Side-chain swaps in a minibinder against a deazaflavin-dependent oxidoreductase

The target was a deazaflavin-dependent oxidoreductase (nitroreductase family) from Actinomycetota.

Target sequence: MTNLILTVKGRRSGRWLRTGLFFGEDDGRYILVASGSAVTHTHPDWYLNVVANPGVGVQILAERFRARARTAEGPERDRLWRKMTALAPVYRTYEARSRRQIPVVILERV

Starting binder: DIIKELKKKTSKALEKLGYEVISTAYFDLLNVINVFTEKNGMLYLFAYDLKTEKLIPIEGDGKEITAEQFKKYQ

Folding the sequences together gives this model.
């Protein structure tokens, strides 16, 4: 599993924040899973920021580019969820223990 | 609390080894703190396993850091 650095504008502060995240790839797009907490049943802050401010910066290895984020829905979300749980089975455990549906985020390079 | 303190300790240990800490994430069901770092423009991921008390490189060119090395750089 590889990781990236996401740069997203904070929904409260308005400042650009950097967060490291695991990602998968699908059809030239980058896939993130907002696992959050299985104890407090909360979305992670980076996800809430992405929903509010979907224009993001991405760094993979030494490459930096801009992307637009969206939350996957319906059959697209279900397909990507299966892909991501195959990469990291722990996401199934988070799903089983969470009282919320875990968001799947798609990043498309712009 | 203990997770916040462990995040600080692991970050400080990695910073002493020359890594810039970008963020940390606690995976409560795995009992792991992931520490995302950058060094010389490259990304390195480390995992502190709360059960074994080892800080282990997961991605990048980093090498496994033993409990002795972790304590040395506290």

All structures and changes in binding described here were computed, not measured.

1. The first trial applied Ile58Leu to the starting binder, which served as the template, the best design so far. Ile58 lay in a loop and had no lasting contact with the target. The predicted effect was neutral, and the template stayed. Leucine made no steady contact either.

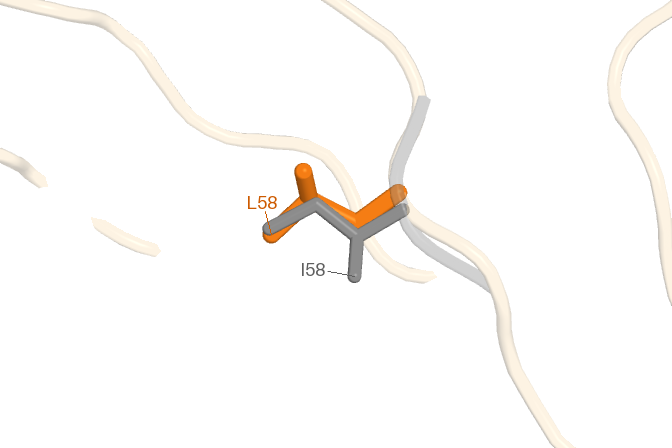
Ile58Leu, with the old side chain gray and the new one orange; target residues, blue in the close-ups, are too distant to appear here. The close-ups each come from a single predicted structure, whose polar contacts are dashed; a bond that most other predictions lack is treated as absent in the text.

2. Asp28Tyr/Leu29Phe altered a binder loop. Asp28 had hydrogen-bonded to the target's Ser37 and Tyr94 and the backbone of Ala38 and Val39, while Leu29 lay against Ala38, Thr93, Tyr94 and Arg97. The calculation disfavored the pair, and it was dropped. No reliable binding arrangement emerged. Two aromatic rings may have crowded the loop, but neither swap could be blamed separately.

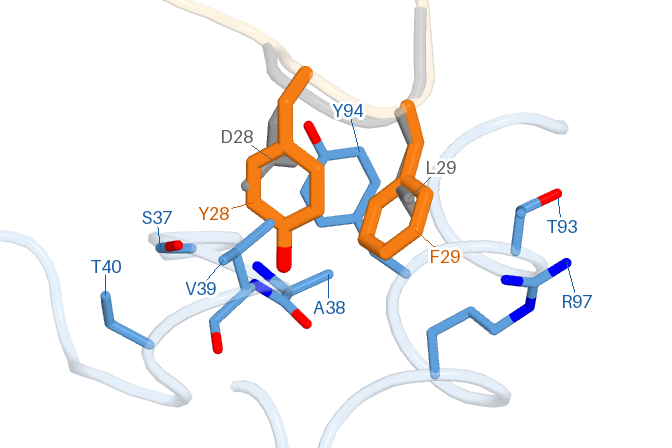
Asp28Tyr/Leu29Phe laid onto the earlier pose, near target Ser37, Ala38, Val39, Thr93, Tyr94 and Arg97.

3. Ala25Met lengthened a first-strand residue that made no steady target contact. It was predicted to be tolerated, without displacing the template. Methionine only grazed the target's Gly20 and Leu21, probably too lightly to matter.

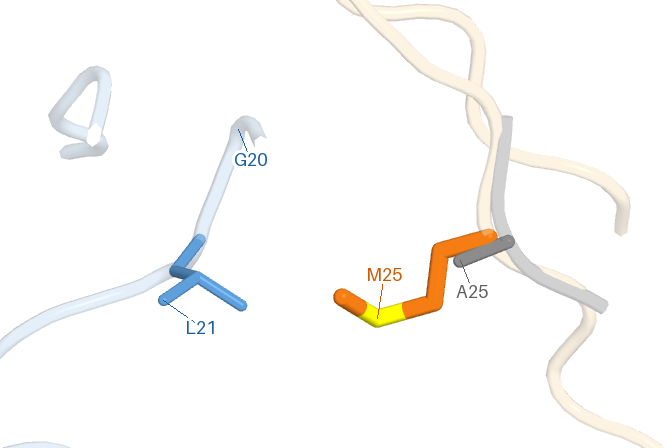
Ala25Met beside target Gly20 and Leu21.

4. Leu45Arg put a charge on the third strand, where leucine rested on the target's Phe22. Predicted binding was about the same, so leucine stayed. Arginine also rested on Phe22, and binder Glu59 gained contact with target Asn3. The hydrocarbon stem of arginine could plausibly stand in for leucine.

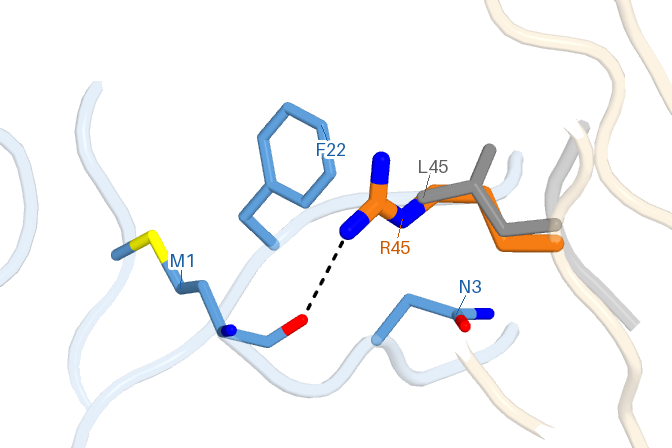
Leu45Arg with target Met1, Asn3 and Phe22.

5. Met42Lys replaced a third-strand residue that just brushed the target's Leu61. The calculation showed no clear preference, and methionine remained. Lysine had no persistent contact, suggesting that the light touch had contributed little.

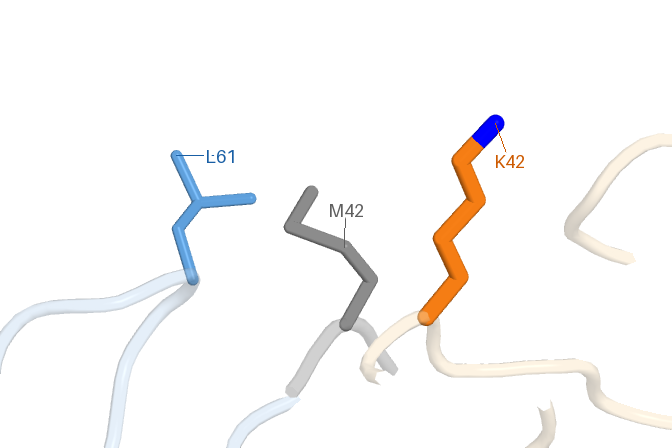
Met42Lys near target Leu61.

6. In the first strand, Ile22Glu changed a residue that nestled against the target's Ile5 and Arg18. The swap was predicted to be damaging and was discarded. The variant could not be placed on the target with confidence. Despite the nearby arginine, a carboxylate seemed a poor substitute for a branched nonpolar group.

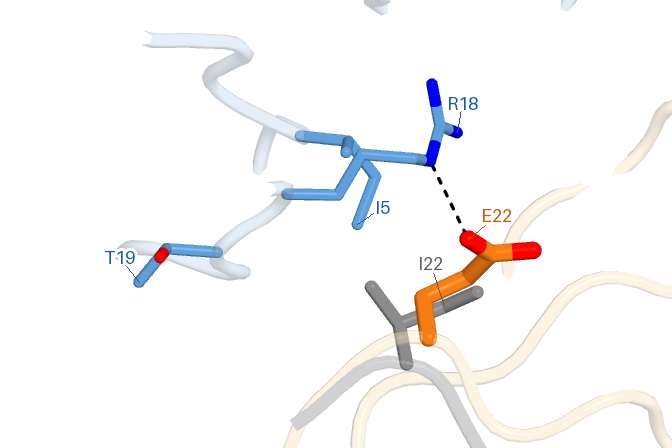
Ile22Glu with target Ile5, Arg18 and Thr19.

7. Ser23Leu/Asp28Glu changed two hydrogen-bonding residues. Ser23, in the first strand, bonded to the backbone of target Gly20, and Asp28 to Ser37, Ala38, Val39 and Tyr94. The predicted effect was negative, leaving the template in place. The binder's position was uncertain. Leucine has no side-chain hydrogen-bonding group and glutamate holds its charge farther out, so either could have been responsible.

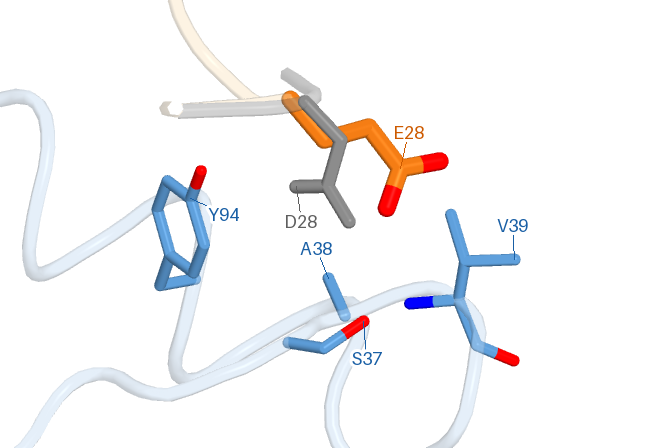
Asp28Glu laid onto the earlier pose, with target Ser37, Ala38, Val39 and Tyr94.

8. Ser23Asn replaced the same Gly20-bonded serine, this time alone. The calculation favored it, and the variant became the template. Asparagine kept the bond to the Gly20 backbone and added contact with target Thr19, probably because its amide offered more surface while staying polar. Binder Glu20 and Asp28 gained salt bridges to Arg18 and Arg97, respectively. Asp28 gave up its bond to Ser37 and its packing on Val39, while Leu29 exchanged Ala38 for Val90.

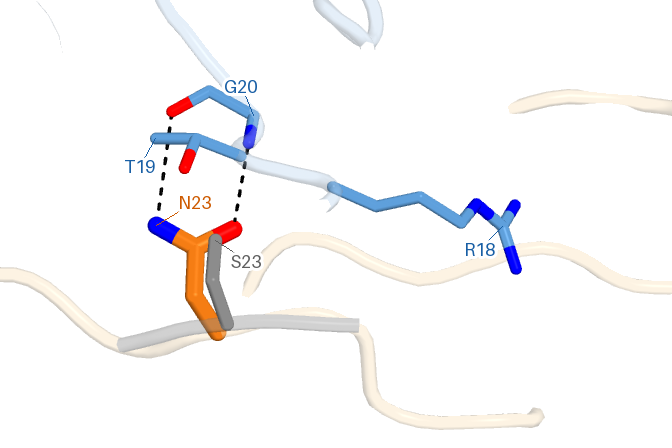
Ser23Asn with target Arg18, Thr19 and Gly20.

9. Leu29Tyr enlarged the loop residue that now lay against the target's helical Val90, Thr93, Tyr94 and Arg97 and made a backbone hydrogen bond with Tyr94. This swap was expected to hurt and was not kept. Tyrosine still met Thr93 and hydrogen-bonded to Arg97, but lost Val90 and Tyr94, and binder Asp28 lost its bonds to Tyr94 too. The ring apparently fitted the helix less well than leucine, a cost that small gains elsewhere did not repay.

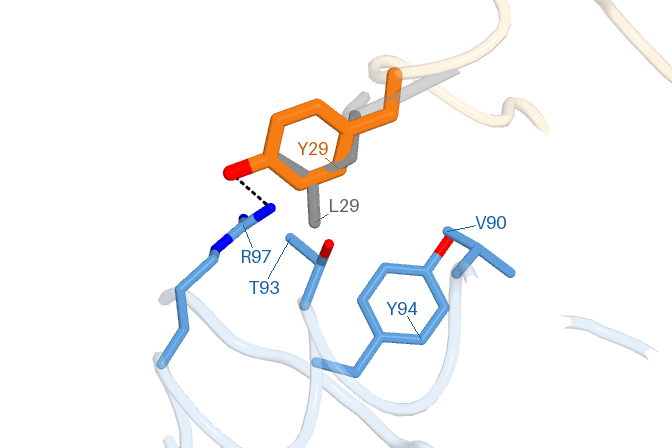
Leu29Tyr against target Val90, Thr93, Tyr94 and Arg97.

10. Asn34Phe changed a second-strand residue in contact with the target's Phe22. The predicted effect was strongly positive, and the swap entered the template. Phenylalanine had the same partner, so the gain probably lay in the quality of the contact: an aromatic ring can cover another without the cost of stripping water from an amide.

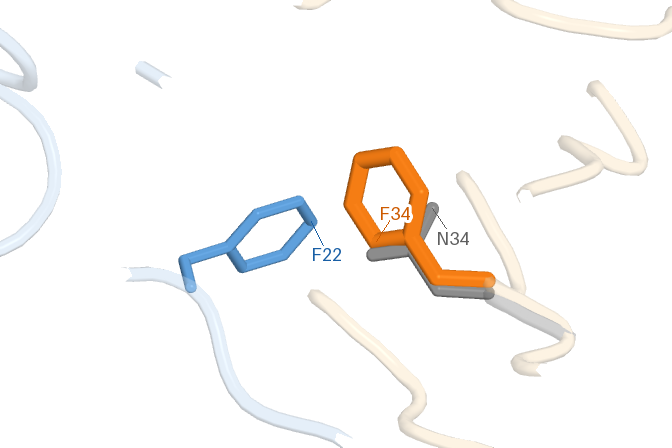
Asn34Phe against target Phe22.

11. Next came Leu43Met/Gly60Asn. In the third strand, Leu43 touched the target's Leu4, Ile5 and Gln59, while Gly60, in a loop, skimmed Thr2 and Asn3. The pair was predicted to be advantageous and was carried forward. Methionine kept leucine's partners and also reached Asn3, Ile60 and Leu61, and the new asparagine settled against Leu61, although binder Ile22 lost Ile5. Broader coverage of this patch was a likely reason, but the credit could not be divided between the swaps.

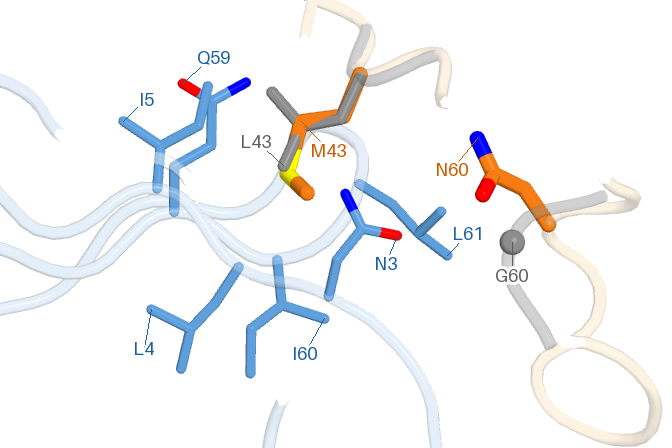
Leu43Met/Gly60Asn with target Asn3, Leu4, Ile5, Gln59, Ile60 and Leu61.

12. Phe36Leu shrank a second-strand residue that spanned the target's Asn3, Gly20, Leu21 and Phe22. The calculation strongly disfavored it, so phenylalanine stayed. Leucine reached only Asn3 and Gly20. Binder Ile22 regained Ile5, but Phe27 lost Phe22 and Tyr91, and Leu29 lost its backbone bond to Tyr94. The flat ring had probably filled the space over Gly20, which has no side chain, and steadied the neighboring contacts.

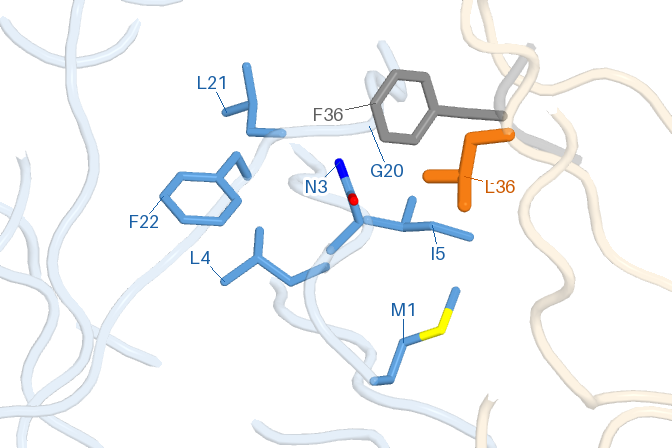
Phe36Leu with target Asn3, Gly20, Leu21 and Phe22.

13. Ile22Met replaced an isoleucine that by now leaned on the target's Arg18 and Thr19. The predicted effect was negative, and the template was unchanged. Methionine touched Ile5 instead, and binder Met42 lost contact with Leu61. Together with the glutamate trial, this suggested that the position needed isoleucine's compact, strand-favoring shape as well as its nonpolar character.

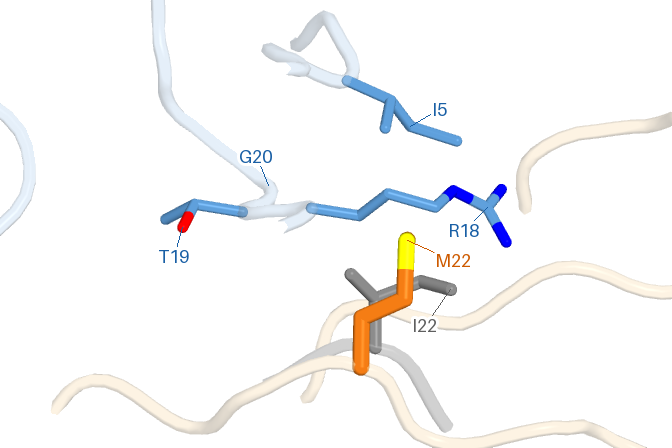
Ile22Met with target Ile5, Arg18, Thr19 and Gly20.

14. Asp28Ala/Asn60Arg altered separate loops. Asp28 hydrogen-bonded to the target's Tyr94 and paired with Arg97, and Asn60 lay on Leu61. The combination was expected to hurt and was set aside. Arginine still met Leu61, but alanine scarcely reached Tyr94; binder Phe27 also lost Tyr91, and Leu29 its backbone bond to Tyr94. Removing the carboxylate seemed the likelier cause, though neither swap was tested alone.

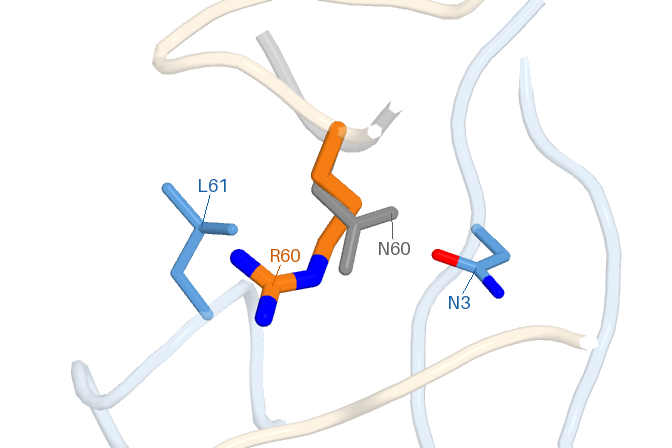
Asn60Arg with target Asn3 and Leu61.

15. Phe70Tyr added a hydroxyl in the binder's second helix, at a position without steady target contact. It was predicted to be tolerated but was not adopted. Tyrosine likewise stayed clear of the target. Binder Phe27 lost contact with Tyr91, with no evident cause or cost.

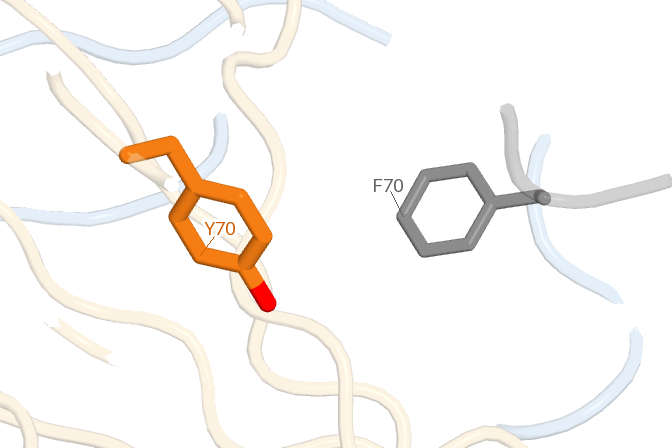
Phe70Tyr, with the old binder laid onto the new pose and no target residue near enough to draw.

16. Asn23Val changed the residue that touched target Thr19 and bonded to the Gly20 backbone. The swap was predicted to be severely damaging, and asparagine was retained. Valine kept Thr19 but lost the hydrogen bond. Farther away, binder Phe27 lost Tyr91 and Tyr94, and Asp28 its backbone bond to Tyr94. The link to Gly20, which both serine and asparagine made, probably helped align the binder.

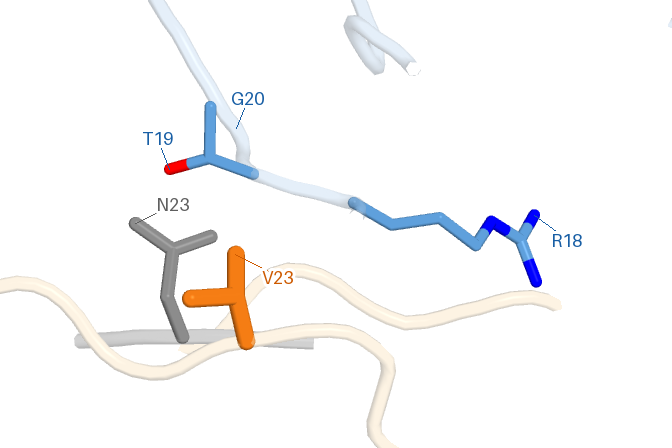
Asn23Val with target Arg18, Thr19 and Gly20.

17. Gly41Gln added a side chain to a loop residue whose backbone hydrogen-bonded to the target's Gln59. The calculation found little difference, and the template stood. Glutamine made the same bond, which presumably did not depend on the side chain.

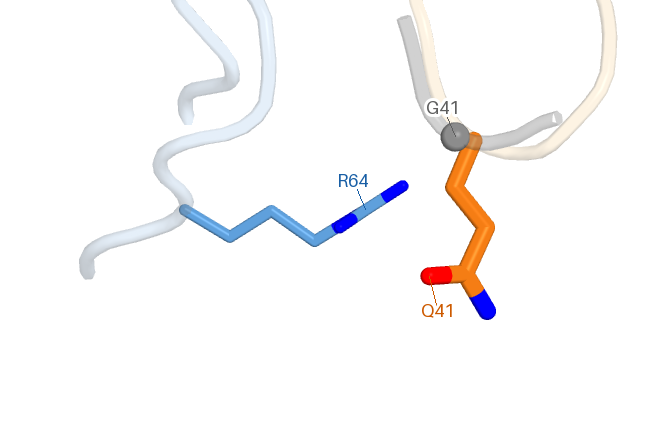
Gly41Gln near target Arg64.

The best design was the template from trial 11, carrying Ser23Asn/Asn34Phe/Leu43Met/Gly60Asn. It was predicted to bind far better than the starting binder, and its interface was modelled with confidence.

Final binder: DIIKELKKKTSKALEKLGYEVINTAYFDLLNVIFVFTEKNGMMYLFAYDLKTEKLIPIENDGKEITAEQFKKYQ

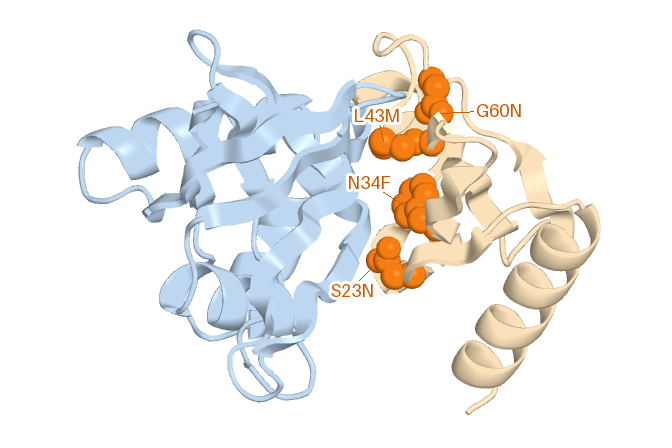
The final complex, with the target pale blue, the binder pale orange and the side chains that differ from the start as orange spheres.

Against this target, the predictions favored aromatic rings at binder positions 34 and 36, covering the target strand from Gly20 to Phe22. Beside them, they favored a branched nonpolar residue at 22 and a small polar one at 23, preferably asparagine, to bond with the Gly20 backbone. At the target helix bearing Tyr94, they preferred leucine at 29 and supported keeping aspartate at 28, though that residue was only changed in pairs. Met43 and Asn60 were favored together near target Leu61. Binder Phe27 added aromatic packing, and Glu20 and Glu38 paired with target arginines, but these went untested.

The swaps tried at 25, 41, 42, 45, 58 and 70 made little predicted difference. The calculations argued against shrinking the ring at 36, placing a nonpolar side chain at 23, using a charged or long flexible one at 22, or putting an aromatic ring at 29.